# Side-chain swaps in an antibody Fv against a DUF1636 protein

The surface covered by this Fv lay on a DUF1636 domain-containing protein from Alphaproteobacteria. It combined short helices, a loop rich in aspartate and neighbouring strands, with charged and hydrophobic side chains close together.

Target sequence: MTAACMQGCTRSVALSVRAPGKMAYLFGETGIADVVDIVTFIEMYSASPDGDLADARPLGQLRFKAIARIPA

Starting design: VH: QVQLVQSGAEVKKPGASVKVSCKASGYTFTDGSITWVRQAPGQGLEWMGWIIPKERVINYAQRLQGRVTMTTDTSTSTAYMELRSLRSDDTAVYYCARLISKGLFSPDEYLDPWGQGTLVTVSS VL: DIQMTQSPSSLSASVGDRVTITCRASQSISIYLNWYQQKPGKAPKLLISAASNLHSGVPSRFSGSGSGTDFTLTISSLQPDDFATYYCQQTYSSSETFGQGTKLEIK

Backbone model:
Amino acid sequence: MTAACMQGCTRSVALSVRAPGKMAYLFGETGIADVVDIVTFIEMYSASPDGDLADARPLGQLRFKAIARIPA
Amino acid sequence: QVQLVQSGAEVKKPGASVKVSCKASGYTFTDGSITWVRQAPGQGLEWMGWIIPKERVINYAQRLQGRVTMTTDTSTSTAYMELRSLRSDDTAVYYCARLISKGLFSPDEYLDPWGQGTLVTVSS
Amino acid sequence: DIQMTQSPSSLSASVGDRVTITCRASQSISIYLNWYQQKPGKAPKLLISAASNLHSGVPSRFSGSGSGTDFTLTISSLQPDDFATYYCQQTYSSSETFGQGTKLEIK
Repeated sequence: MTAACMQGCTRSVALSVRAPGKMAYLFGETGIADVVDIVTFIEMYSASPDGDLADARPLGQLRFKAIARIPA
Repeated sequence: QVQLVQSGAEVKKPGASVKVSCKASGYTFTDGSITWVRQAPGQGLEWMGWIIPKERVINYAQRLQGRVTMTTDTSTSTAYMELRSLRSDDTAVYYCARLISKGLFSPDEYLDPWGQGTLVTVSS
Repeated sequence: DIQMTQSPSSLSASVGDRVTITCRASQSISIYLNWYQQKPGKAPKLLISAASNLHSGVPSRFSGSGSGTDFTLTISSLQPDDFATYYCQQTYSSSETFGQGTKLEIK
């Protein structure tokens, strides 16, 4: 599993997460307030066989910051 | 058609446990999640918690933490809610319901369909 | 937990009346609010999601509005089928609490 922070959003951070055979995700406008939810996302994503998180309620407000989902 | 069919009514004594089943059909069970909601006679809806079978994530209402267990059996497409140490104020209709999410960035997250409800009566 | 307070707790109205039910959240929930209708002996039924999105098959006399902490469900011209209890539900937090309900009765 690979997660990367991309520069290019204004004063906030973009987060890209992918793994072989799994849905890829891009989140925008992430910051220090999202750290707990990002950890939850990584745990949930690791447990997900295809990475397709149809129910993202555990992610709290991070789920509202998803910019893109890219099928494997 | 998507359906949630719950187990039948139960009568229990205080201190006992109850386990309500919720059998899903008409969709791929591991692609959805189940929320449990109860309603005491003449009262409003009380959120109890939810379970996401695919990623194995569970969240319980704080008020019920320690007394409730939610599980699934993916081979039978069935969700279970067990409530232990029953008290008379646990008398209620217990519902299961499926979460619907309308997609990426969408605030459309809601419960549809609901099961028919299971009356659990706790009496001394 | 985010507390959801509905007003009024009960309401008597006549067929044809315009009815307004309100729901207030203890903190901002943006637009992450649903409205459900429940008739005696039946499971709740979704009316409105995301504060204002009318669910498929729900009559257009139902509408929802609001954002932040204050939300409104409106029935523009009450019909006999609308006498029921109405609940709001927030979906902003993972603990998805309901309002206490508003019982709408025939006058």

All structures and outcomes were computed predictions, untested by experiment. Numbering runs sequentially along each chain. Binder residues are labelled VH or VL, and all others belong to the target. Each round was built on and compared with the working design, the best so far.

## CDR-H2 and neighbouring loops

In round 1, with E to T at VH position 55, the binder likely ranked far below the starting design. In CDR-H2, the glutamate had lain against M44, S48 and L53 and hydrogen-bonded to S48. Threonine, probably too short to reach them, kept no stable contact.

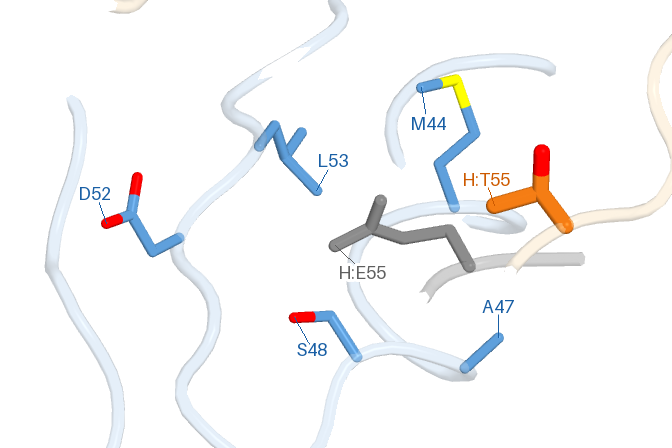
E to T at VH position 55 near target M44, S48 and L53, with the old side chain gray, the new one orange and target residues blue. Dashes in these pictures mark polar contacts in a single prediction; some don't hold up in repeat predictions, and the text doesn't count them.

Round 2 combined T to I at VH position 30 with S to K at VH position 101, which was predicted to improve binding. Position 30 in CDR-H1 made no lasting contact either way. In CDR-H3, the serine had grazed A54, whereas lysine lay against D55, where a positive charge may be welcome. Neither swap was tested alone, and both entered the working design.

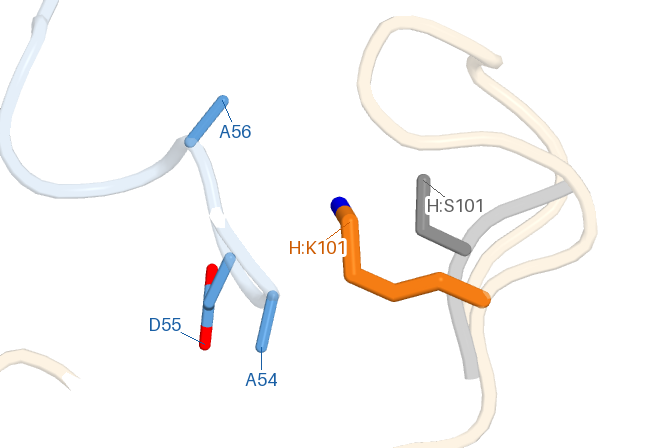
S to K at VH position 101, with target A54, D55 and A56.

In round 3, W to Q at VH position 50 and E to A at VH position 55 seemed, in the model, to hurt binding. Glutamine hydrogen-bonded to R57 but gave up the indole's packing against R57 and P58. Alanine lost M44, L53 and a hydrogen bond to the A54 backbone. Either loss could have mattered, and the pair was dropped.

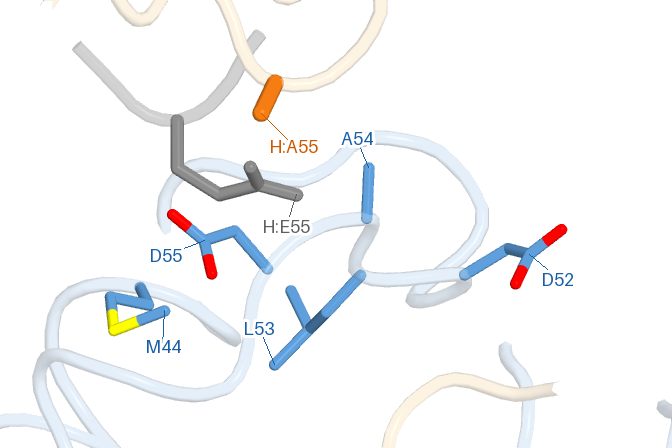
E to A at VH position 55, with target M44, L53 and A54.

## Around target R63

Round 4 introduced Y to D at VL position 32 and Y to F at VL position 92, and modeling suggested that affinity was retained. Aspartate in CDR-L1 only brushed F64, on which tyrosine had rested. Phenylalanine in CDR-L3 also left F64, but its backbone hydrogen-bonded to Q61 and R63. Ring contacts with F64 thus appeared dispensable, although neither swap was kept.

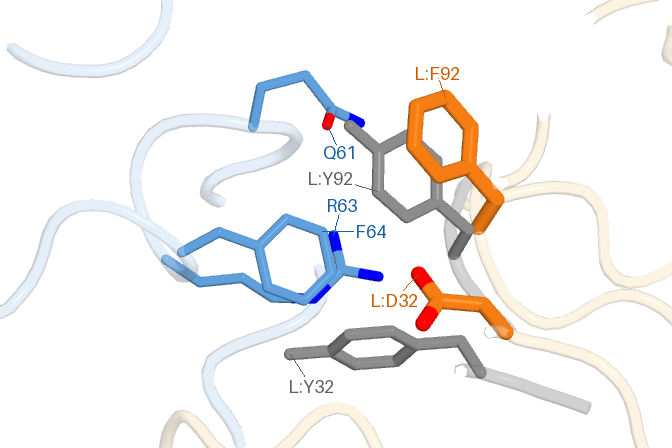
Y to D at VL position 32 and Y to F at VL position 92, with target Q61, R63 and F64.

In round 5, E to L at VH position 109 made the binder stickier in the prediction. This CDR-H3 glutamate had initially formed a salt bridge with R63, but by now only skimmed R57 and R63. Leucine settled against R57, suggesting that packing along the arginine was worth more than a loosely placed charge. It was carried forward.

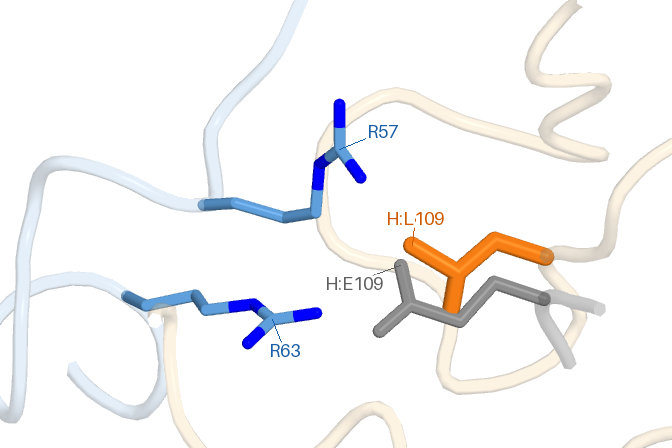
E to L at VH position 109, with target R57 and R63.

## The VH loops over the target's loop and strands

Relative to the working design, round 6, I to Y at VH position 52 with K to L at VH position 101, sharply lowered predicted affinity. Isoleucine in CDR-H2 had touched D55 and P58, whereas tyrosine hydrogen-bonded to D55 but abandoned P58. Leucine could not replace the lysine's hydrogen bond to the A54 backbone, and VH W50 lost R57 and P58. Both swaps were discarded.

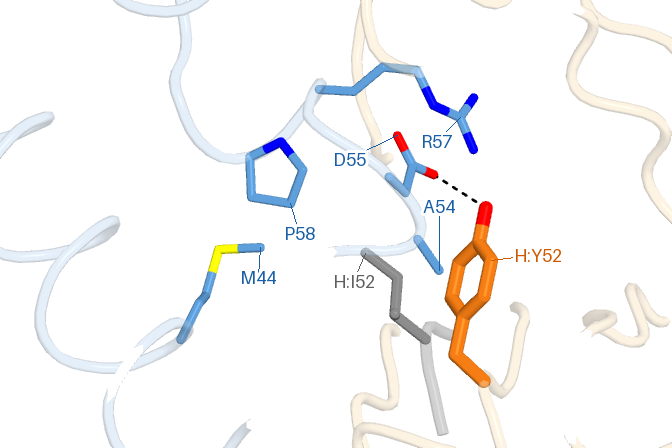
I to Y at VH position 52, with target A54, D55 and P58.

In round 7, with E to F at VH position 55 and F to H at VH position 105, the binder likely ranked far below the working design. The new phenylalanine kept the glutamate's packing but not its hydrogen bonds. In CDR-H3, VH F105 had nestled among Y25, F27, A56, L59, R63, A66 and R69, while histidine reached only A66 and I67. A polar ring may suit this largely hydrophobic patch poorly, but the two effects could not be separated. Neither swap was retained.

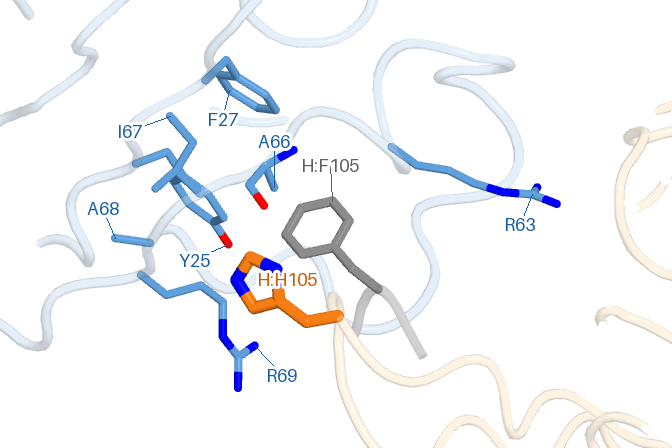
F to H at VH position 105, with target Y25, F27, A66, I67 and R69.

## Around target R57 and P58

In round 8, S to T at VL position 94 was predicted to impair binding and was rejected. Both CDR-L3 residues made only glancing contact with R57, and threonine also brushed P58. VL Y32 and VL T91 lost their contacts with R63, so the added methyl may have shifted nearby residues.

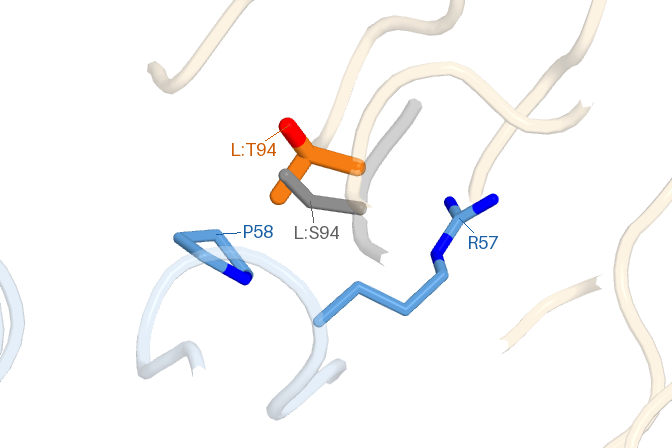
S to T at VL position 94, with target R57 and P58.

Round 9 paired L to Y at VH position 109 with Y to W at VH position 110, which seemed to help predicted binding. The new tyrosine preserved the packing against R57 and added a hydrogen bond to the A56 backbone. That bond was a plausible cause, although position 110, which had no stable target contact before or after, could have acted indirectly. Both swaps joined the working design.

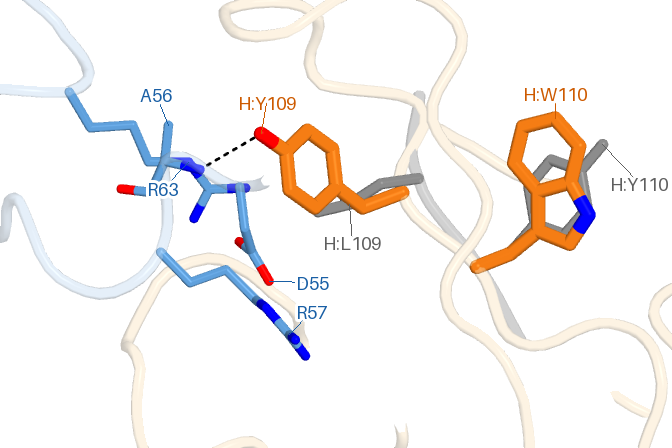
L to Y at VH position 109 and Y to W at VH position 110, with target A56 and R57.

For round 10, L to F at VH position 99, modeling suggested a loss of affinity. Phenylalanine at this CDR-H3 site added D55 to the leucine's contact with R57, but VH Y109 lost its bond to A56. The larger ring may have crowded its neighbours, and leucine stayed.

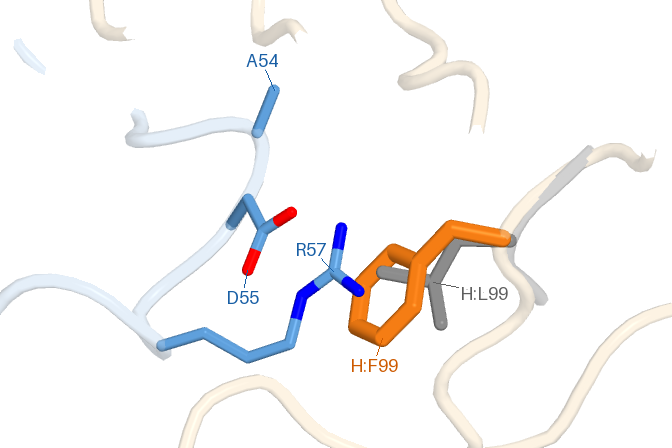
L to F at VH position 99, with target D55 and R57.

In round 11, R to K at VH position 56 and Y to P at VH position 109 left the modeled binder much less sticky. The CDR-H2 arginine had only grazed A47, and lysine made no stable contact. Proline lost the A56 bond and most contact with R57, and its rigid backbone may have reshaped CDR-H3. The pair was set aside.

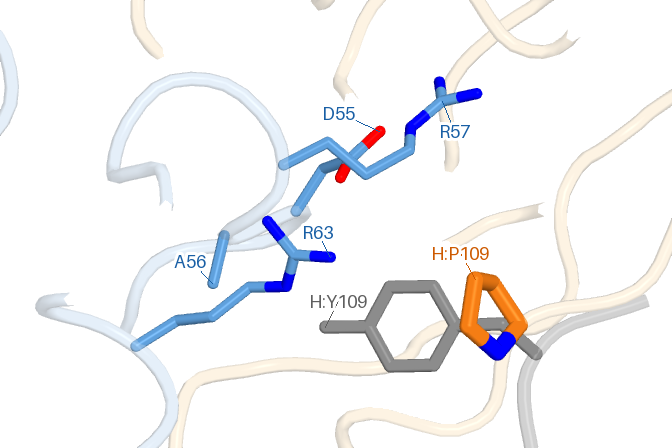
Y to P at VH position 109, with target A56 and R57.

Against the same baseline, round 12, I to V at VH position 52 with Y to T at VH position 109, lowered predicted affinity. Valine kept D55 but no longer reached P58, and threonine held neither A56 nor R57. Both side chains may have been too short, and neither was adopted.

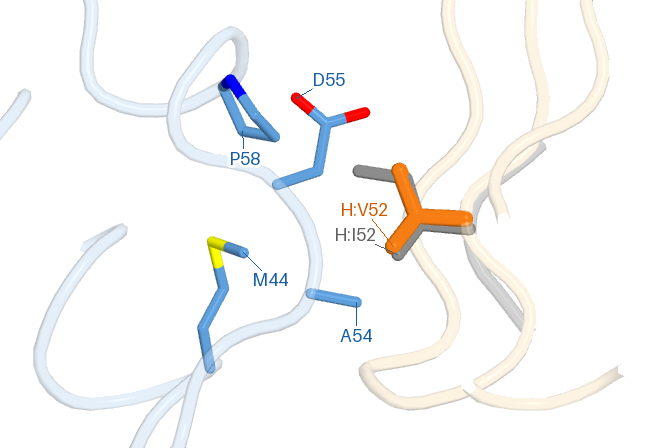
I to V at VH position 52, with target D55 and P58.

## The VL and VH flanks

In round 13, with Y to I at VL position 92, the binder likely ranked alongside the working design, which stayed unchanged. Isoleucine lost the hydrogen bond to Q61 but still touched F64 and kept the backbone bond to R63. As in round 4, the main chain seemed to matter more than the side chain.

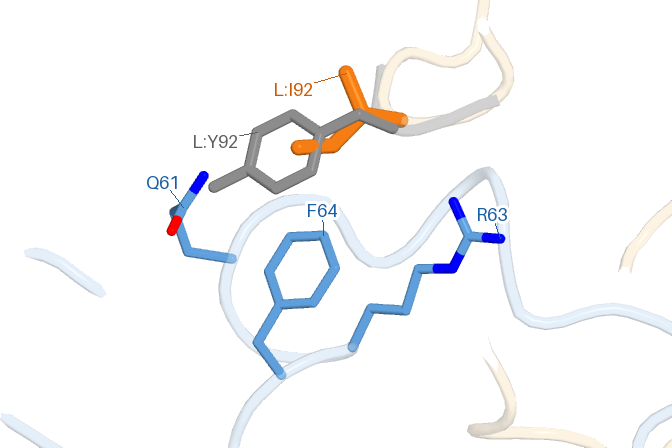
Y to I at VL position 92, with target Q61, R63 and F64.

In round 14, K to V at VH position 54 and L to F at VH position 104 were expected to impair binding severely. In CDR-H2, valine gave up the lysine's salt bridge with D50, its hydrogen bond to the D52 backbone and its contact with P49. In CDR-H3, phenylalanine kept the leucine's partners, including Y25, L53 and R69, and added A54. The lost lysine was the likelier cause, though not isolated, and both swaps were dropped.

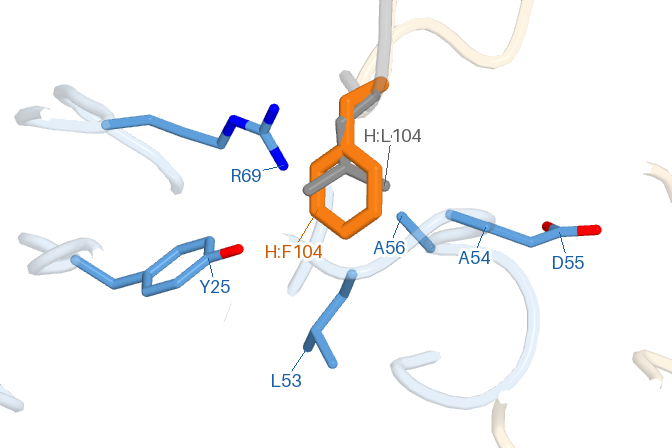
L to F at VH position 104, with target Y25, L53, A54 and R69.

Round 15 tested I to Y at VH position 52 alone, and it seemed to hurt predicted binding badly. Tyrosine reached M44, L53 and A54 and hydrogen-bonded to the A54 backbone. As in round 6, however, it left P58, and VH S33 lost its bond to D55. The ring was perhaps too bulky here, and isoleucine remained.

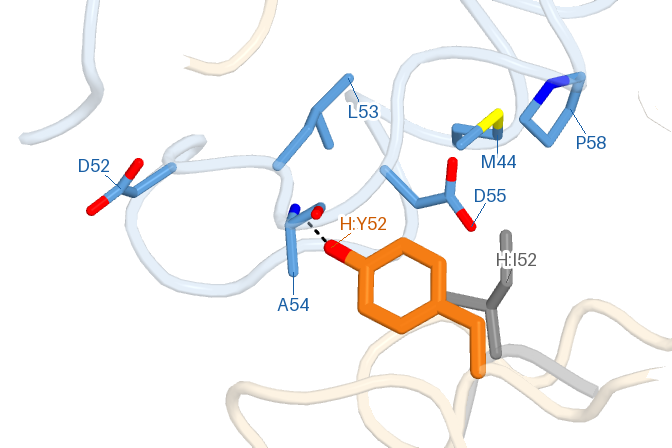
I to Y at VH position 52, with target M44, L53, A54, D55 and P58.

## The whole interface

The best design came from round 9 and carried VH I30, VH K101, VH Y109 and VH W110. It was predicted to bind far better than the starting design, with a confidently modeled interface.

Final design: VH: QVQLVQSGAEVKKPGASVKVSCKASGYTFIDGSITWVRQAPGQGLEWMGWIIPKERVINYAQRLQGRVTMTTDTSTSTAYMELRSLRSDDTAVYYCARLIKKGLFSPDYWLDPWGQGTLVTVSS VL: DIQMTQSPSSLSASVGDRVTITCRASQSISIYLNWYQQKPGKAPKLLISAASNLHSGVPSRFSGSGSGTDFTLTISSLQPDDFATYYCQQTYSSSETFGQGTKLEIK

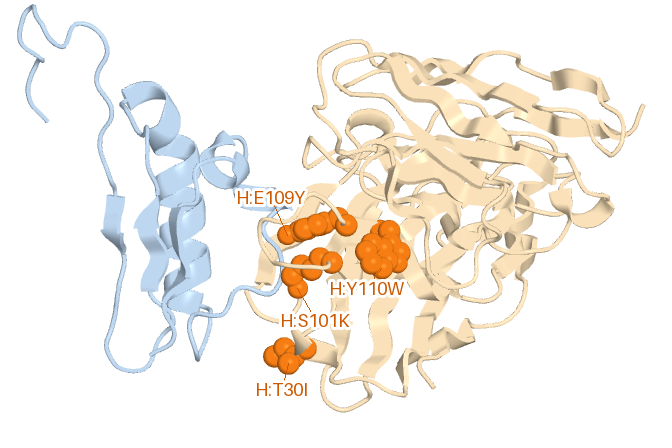
The final complex, with the target pale blue, the binder pale orange and side chains that differ from the start shown as orange spheres.

The predictions favored long polar side chains along the target's acidic loop: VH E55 reaching S48 and the A54 backbone and, on evidence from paired swaps, VH K54 at D50 and VH K101 at A54. Around R57 and P58, they favored a nonpolar or aromatic surface from VH W50, VH I52, VH L99 and VH Y109, the last also bonding to A56, with VL E96 supplying a salt bridge to R57. Hydrophobic VH L104 and VH F105 covered the patch around Y25, while VL position 92 tolerated other large nonpolar residues.

The predictions disfavored shortening VH position 55 and adding bulk at VH positions 52 and 99 or VL position 94. Pairs that removed the charge at VH position 54, put histidine at VH position 105 or placed proline or threonine at VH position 109 also fared worse. New contacts generally did not pay in these models when established ones nearby were lost.